The starting design is a helical minibinder of 93 residues, modelled with its first and fourth helices against an acidic stretch of its target, a DUF952 domain-containing protein from Bacillota.

Target sequence: MILHCIKKIDWEDRKNKTSWGEEELAKDGFIHCSTIELFWRVTKFFEEVEDELVILCIDEDQLDSEVVYEDTENTGKLFPHVYGLINNDAVVDVLPYLRDEEGQYIKNKEFIEFEDE

Starting binder: QNLTDDEIETTYEVMRLILRAYRRNRPRFNAARMRRQLLEAGVGPGALIDQHLAFIQRDPRAFLAQFLQMRSRFKAVEARRAARNGGGRRRRQ

In silico complex, binder last:
Amino acid sequence: MILHCIKKIDWEDRKNKTSWGEEELAKDGFIHCSTIELFWRVTKFFEEVEDELVILCIDEDQLDSEVVYEDTENTGKLFPHVYGLINNDAVVDVLPYLRDEEGQYIKNKEFIEFEDE
Amino acid sequence: QNLTDDEIETTYEVMRLILRAYRRNRPRFNAARMRRQLLEAGVGPGALIDQHLAFIQRDPRAFLAQFLQMRSRFKAVEARRAARNGGGRRRRQ
Repeated sequence: MILHCIKKIDWEDRKNKTSWGEEELAKDGFIHCSTIELFWRVTKFFEEVEDELVILCIDEDQLDSEVVYEDTENTGKLFPHVYGLINNDAVVDVLPYLRDEEGQYIKNKEFIEFEDE
Repeated sequence: QNLTDDEIETTYEVMRLILRAYRRNRPRFNAARMRRQLLEAGVGPGALIDQHLAFIQRDPRAFLAQFLQMRSRFKAVEARRAARNGGGRRRRQ
């Protein structure tokens, strides 16, 4: 299971397409994803986003594109990067990105059994 | 390929697990360790495992292309098996 977080409105635009990610590929050369265990590390990038966010749960075995686990951000951890479009039949669940009153990430109940790394 | 449905499933499962490990461990991918893990898990015969470990190390792009084809073949196996089990409309089968 790998995770990709986007604005809910962007997901509404994409959910009925066969595939997506052209903008992310043009910007970064790949699509940024995370494991469940590493996701807490990327929540800082969403703190200033006021829009409603969703977490896309992706079965990497169903992806058509190459996936490379690498450390491009000098984090000391390997994050999954998708080198190509994400085909929507690999998206197996869509969860809310939860926040408290202060805007701080709240771990989804579906992820509680996975220990943060 | 003239594979039986069971051979398609076994080959798909071997390739799936090798690809997962390769993605997560490059450049530190350890083929000998993966071989041992797959044999201990009973995933497939050693010759099949060795063939696919050599394949992914030689040409990972071609391996991915073949994996996508094998995944498609396995989905057809799943569909045939579901049809034998009564073929009723199911949400997730």

On binder helix 1, Arg16 and Arg20 form salt bridges with target Asp61, while Arg23 and Arg24 pair with target Glu60 and lie against Tyr69. Arg26, in the following loop, reaches target Glu66 and Val68. From helix 4, Leu64, Leu68, Arg71 and Lys75 meet the target between Asp61 and Glu66. Every structure and outcome here comes from computation, with nothing measured in an experiment. Each round mutates the template, meaning the best design so far.

What does S72D+K75R do on helix 4? The variant is predicted to bind worse. Position 72 has no steady target contact either way, and Arg75 keeps the lysine's hydrogen bond to target Gln62, while binder Arg26 loses its salt bridge to Glu66. Added negative charge may suit this acidic surface poorly, but the cause is not isolated.

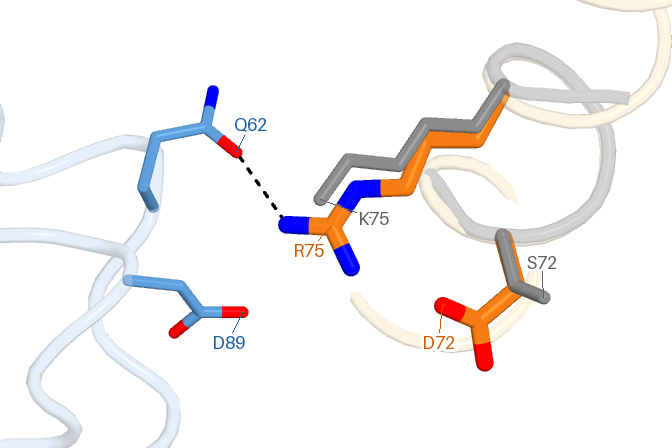
S72D+K75R beside target Gln62 and Asp89, with old side chains gray, new ones orange and target residues blue. Dashes in these pictures mark polar contacts in a single prediction; the description keeps to bonds found in a majority of the models.

How does helix 1 respond to R20V+R24Q? Predicted affinity decreases sharply. The arginines pair with target Asp61 and Glu60 respectively, and Arg24 also hydrogen-bonds to Tyr69. The variant cannot be placed reliably on the target, plausibly because neither neutral replacement can form a salt bridge.

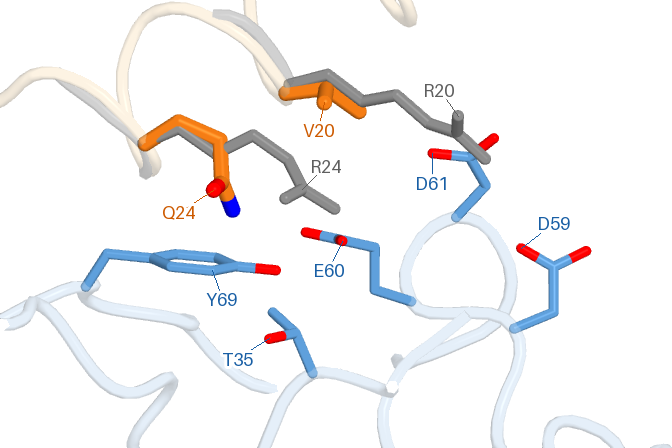
R20V+R24Q overlaid on the template's pose, near target Glu60, Asp61 and Tyr69.

What about R23K+K75L, one mutation on each contacting helix? It comes out far behind in the prediction. In the template, Arg23 engages both the side chain and backbone of target Glu60 and rests on Val67 and Tyr69, while Lys75 bonds to target Gln62. Lysine keeps the charge at 23 but lacks arginine's flat guanidinium group, and leucine's side chain cannot hydrogen-bond. Either could explain why no convincing complex emerges.

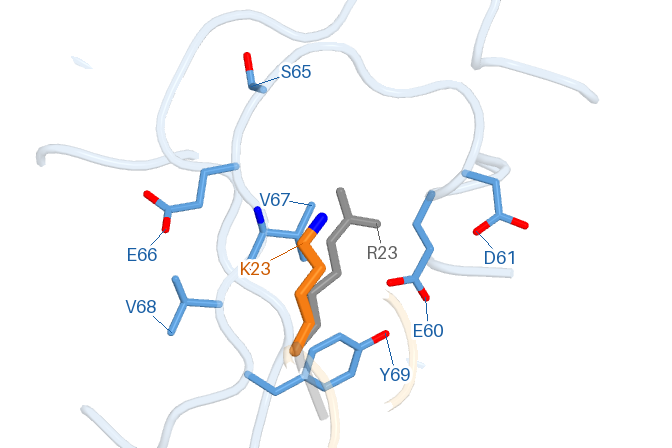
R23K on the template's pose, with target Glu60, Val67 and Tyr69.

Do the hydrophobic side chains of R23F+R26L suit this site? The design is predicted to bind much worse, and its position becomes uncertain. The new residues could in principle cover target Val67, Val68 and Tyr69, but they cannot replace the arginines' salt bridges to Glu60 and Glu66.

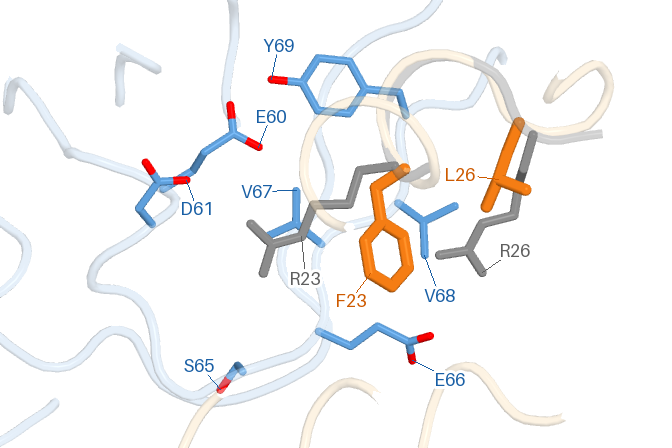
R23F+R26L superimposed on the template, beside target Glu60 and Glu66 through Tyr69.

What follows from R20D+R24P? The predicted effect is strongly negative, with no dependable binding geometry. Aspartate puts a like charge where Arg20 pairs with target Asp61. Proline gives up the side chain that holds target Glu60 and Tyr69, and may also distort helix 1.

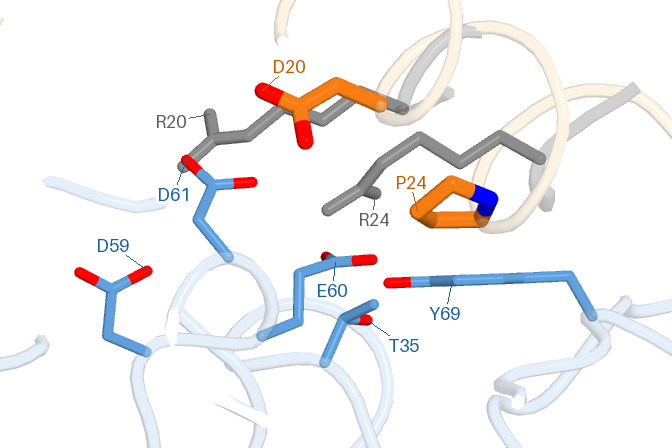
R20D+R24P on the template's pose, near target Glu60, Asp61 and Tyr69.

How does Y12L+R23K fare on helix 1? Predicted affinity falls steeply, and the binder has no clear placement. Its Tyr12 only grazes target Gln62, whereas Arg23 is closely engaged with Glu60, Val67 and Tyr69. Suspicion falls on R23K, now seen with two different partners, though not alone.

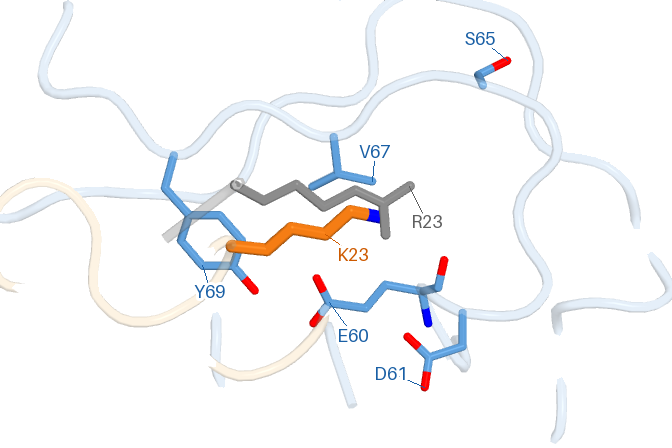
R23K among target Glu60, Val67 and Tyr69.

What happens with the smaller residues of R16N+L68G? The variant lands far behind in the prediction, without a trustworthy pose. Asparagine lacks the reach and charge that Arg16 brings to target Asp61. Glycine removes the side chain lying against target Asp64 and may loosen helix 4.

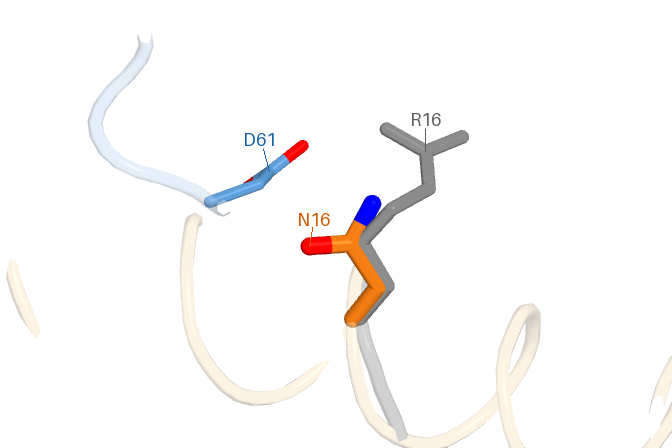
R16N overlaid on the template's pose, next to target Asp61.

What does R71Y+K75N bring to helix 4? Much weaker predicted binding, and an unresolved interface. The template's Arg71 hydrogen-bonds to the backbone of target Asp61, Gln62 and Leu63 and forms a salt bridge with Asp64, a network that tyrosine's single hydroxyl is unlikely to reproduce. Asn75 may also be too short to reach target Gln62.

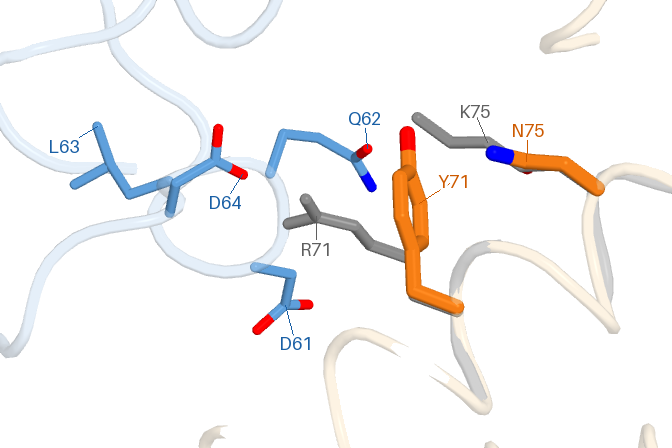
R71Y+K75N on the template's pose, facing target Asp61 through Asp64.

Where does R24V+R71P leave the design? Far behind in the prediction, with no settled position on the target. Valine cannot supply Arg24's polar bonds to target Glu60 and Tyr69, nor proline those of Arg71 to target Asp61 through Asp64. Both are also poorer helix formers, so the fold may suffer.

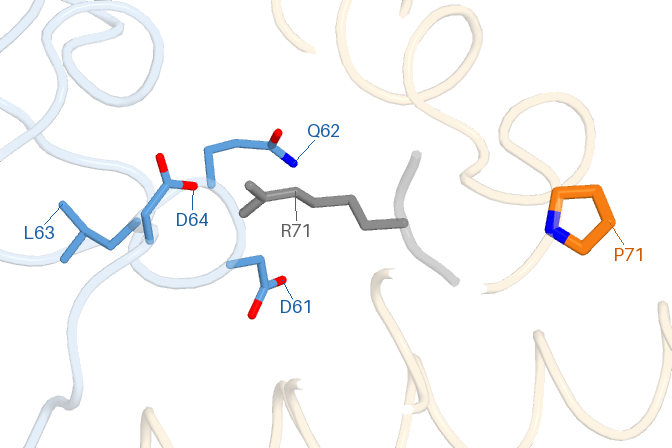
R71P superimposed on the template, by target Asp61 through Asp64.

What if the charges are conserved, as in R23K+R71K? This variant is predicted to bind far worse, and its pose is uncertain. Both arginines bond to the target's backbone as well as to an acid, Glu60 for one and Asp64 for the other. Lysine donates hydrogen bonds from a single nitrogen, which suggests that at least one site needs arginine's geometry as well as its charge.

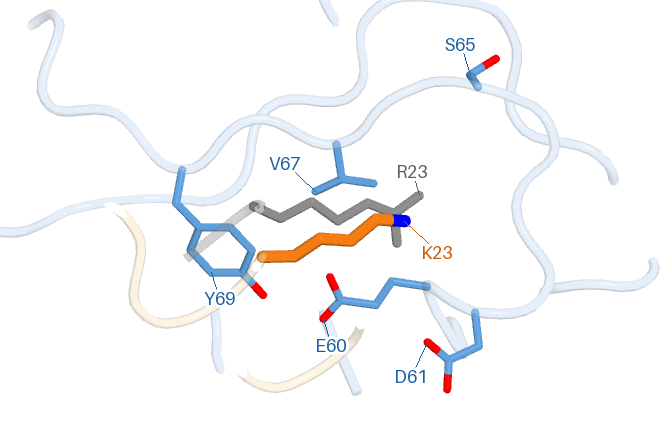
R23K with target Glu60, Val67 and Tyr69.

How does helix 4 take L64F+K75R? Predicted affinity increases greatly, and this design becomes the template. Where leucine touches only target Glu66, Phe64 spreads across Asp64, Ser65 and Glu66, so a broad ring seems to fit this loop well. Arg75 retains the bond to target Gln62. The gain comes even though binder Arg23 loses its hydrogen bonds to the backbone of Glu60 and Tyr69, and binder Arg26 its salt bridge to Glu66.

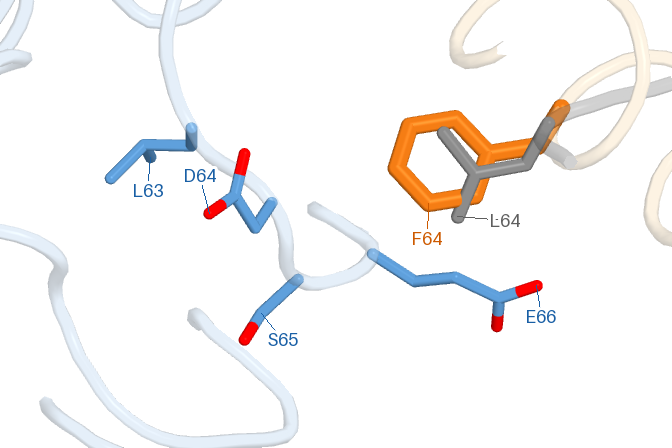
L64F beside target Leu63, Asp64, Ser65 and Glu66.

On this template, what does L68P+R75V do? Its predicted effect is large and negative, leaving no reliable model of the complex. Binder Leu68 only brushes target Leu63 and Asp64, but a proline there could bend the helix carrying Phe64 and Arg71. Valine also cannot make Arg75's bond to target Gln62.

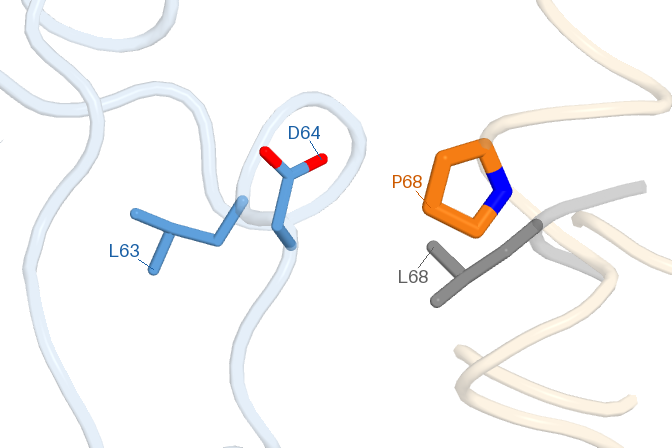
L68P near target Leu63 and Asp64.

And N25Q+R75K? Predicted affinity is essentially unchanged, so the template stays. Position 25 on helix 1 makes no lasting target contact with either residue, and lysine at 75 bonds to target Gln62 just as arginine does. Their apparent equivalence points to L64F as the likely source of the earlier gain.

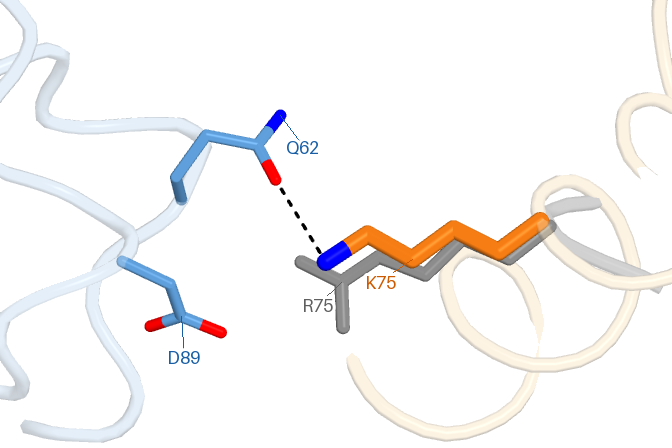
R75K with target Gln62 and Asp89.

What comes of R16A+R61E? The design is predicted to bind much worse. Ala16 scarcely reaches target Asp61, with which the arginine forms a salt bridge. On helix 4, the template's Arg61 pairs with target Glu66, whereas glutamate finds no steady partner. The two charge pairs vanish together, so their shares of the loss are unknown.

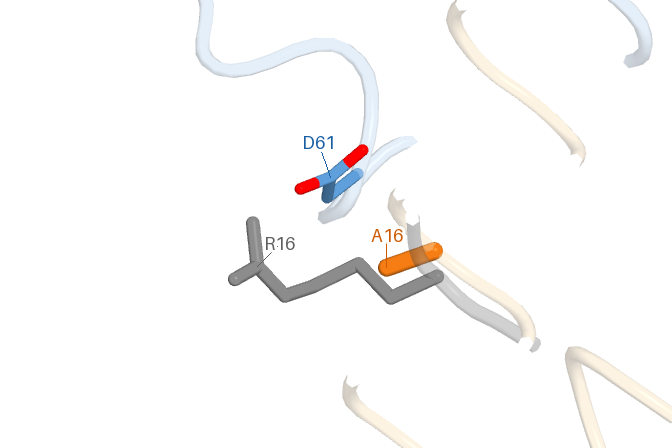
R16A next to target Asp61.

How does R33A+L68K compare? It comes out ahead in the prediction, and both mutations join the template. Position 33, on helix 2, has no stable target contact before or after. Lys68 replaces leucine's glancing touch by lying against target Asp64 and hydrogen-bonding to its backbone. A long side chain with a positive tip suits an acidic loop, making L68K the likelier contributor, although it is not tested alone.

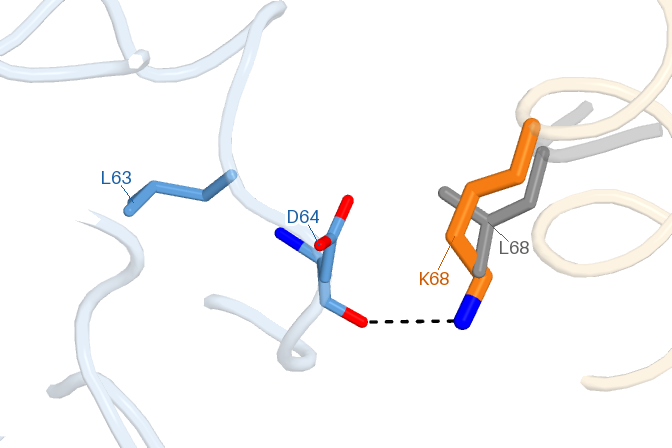
L68K beside target Leu63 and Asp64.

What is the effect of R24D+R26I, where helix 1 runs into a loop? Predicted affinity decreases greatly. Asp24 loses the salt bridge to target Glu60 and the hydrogen bond to Tyr69, which it now hardly touches, and its charge may repel Glu60. Ile26 trades a faint contact with target Val68 for faint ones with Tyr69 and Leu78. Binder Arg20 settles against Glu60, without making up the difference.

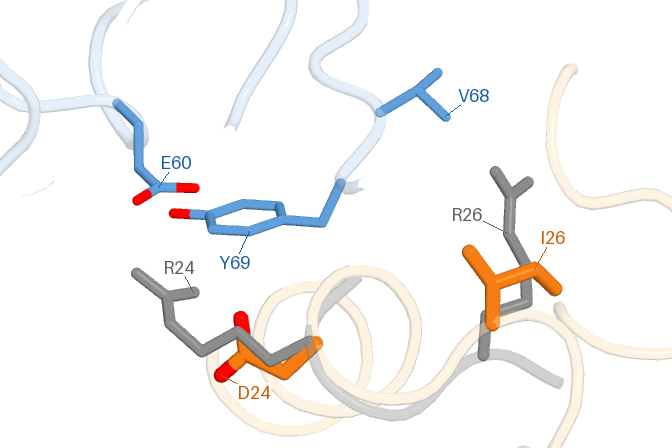
R24D+R26I with target Glu60, Val68 and Tyr69.

Do the rings of R23H+R24Y fit helix 1? The variant falls far behind in the prediction and cannot be positioned with confidence. Both arginines combine packing against target Tyr69 with a salt bridge to Glu60. Rings might offer the packing, but tyrosine and mostly neutral histidine are unlikely to supply the charge.

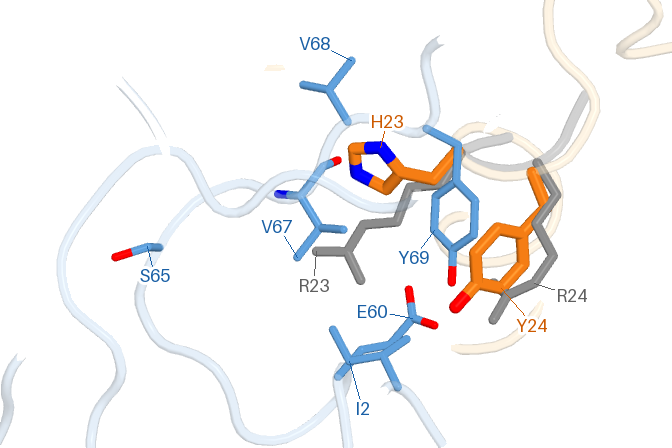
R23H+R24Y on the template's pose, near target Glu60, Val67 and Tyr69.

What does F64I+R71W do to helix 4? The predicted effect is heavily negative, and the binding mode is unclear. Isoleucine lacks the flat face that Phe64 lays over target Asp64 through Glu66. Tryptophan, uncharged and with one side-chain donor, probably cannot recreate Arg71's hold on the target backbone and Asp64.

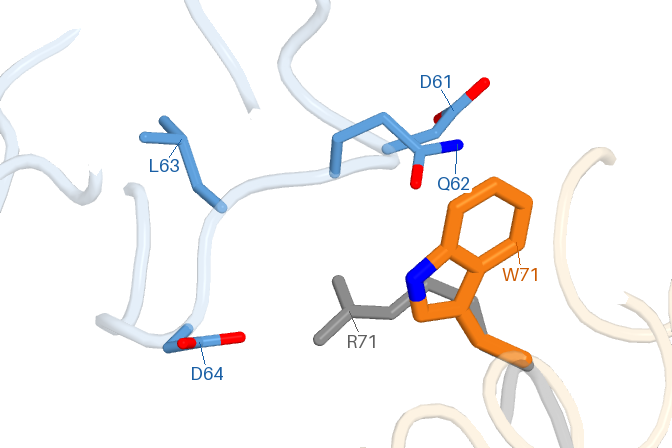
R71W overlaid on the template's pose, by target Asp61 through Asp64.

How do the two tyrosines of R16Y+R24Y perform? This design is predicted to bind far worse, again without a credible pose. Tyrosine can pack and hydrogen-bond, but it cannot replace the salt bridges to target Asp61 and Glu60, a plausible reason for the loss.

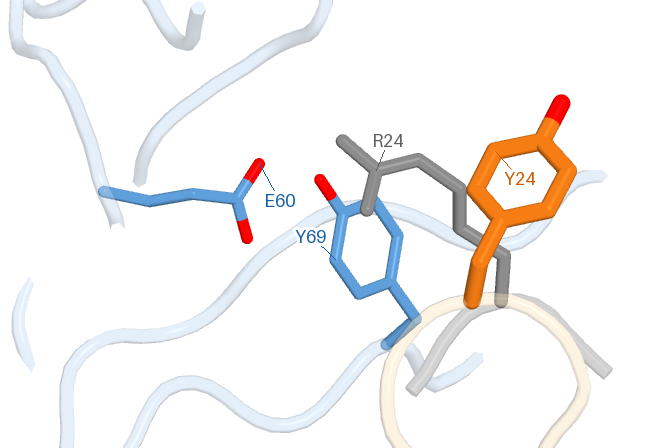
R24Y beside target Glu60 and Tyr69.

The best design overall carries R33A+L64F+L68K+K75R. It is predicted to bind far better than the start, with a confidently modelled interface.

Final binder: QNLTDDEIETTYEVMRLILRAYRRNRPRFNAAAMRRQLLEAGVGPGALIDQHLAFIQRDPRAFFAQFKQMRSRFRAVEARRAARNGGGRRRRQ

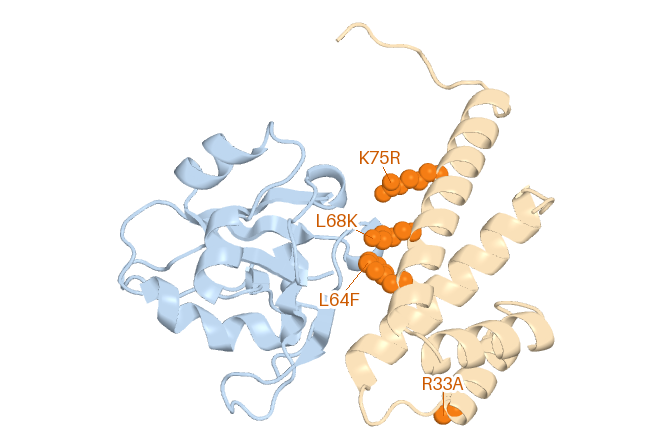
The final complex, with the target pale blue, the binder pale orange and the side chains of R33A+L64F+L68K+K75R as orange spheres.

For this target, the predictions favor long, positively charged side chains along the acidic stretch from Asp59 to Glu66. On binder helix 1, that means Arg16 against target Asp61, Arg20 between Asp59 and Asp61, and Arg23 and Arg24 pairing with Glu60 while resting on Tyr69.

On binder helix 4, they favor Arg71 for the target backbone and Asp64, an aromatic Phe64 over the loop from Asp64 to Glu66, and probably Lys68 for the backbone of Asp64. Binder Arg61 pairs with target Glu66, binder Phe67 lies against target Asp61, and either arginine or lysine at 75 appears to serve target Gln62.

The predictions disfavor replacing the interface arginines of helix 1, or Arg71, with acidic, neutral or aromatic residues, and putting proline or glycine into the contacting helices. Even lysine looks a poor substitute at 23, and possibly at 71. Because the mutations all come in pairs, these preferences for single positions remain inferences.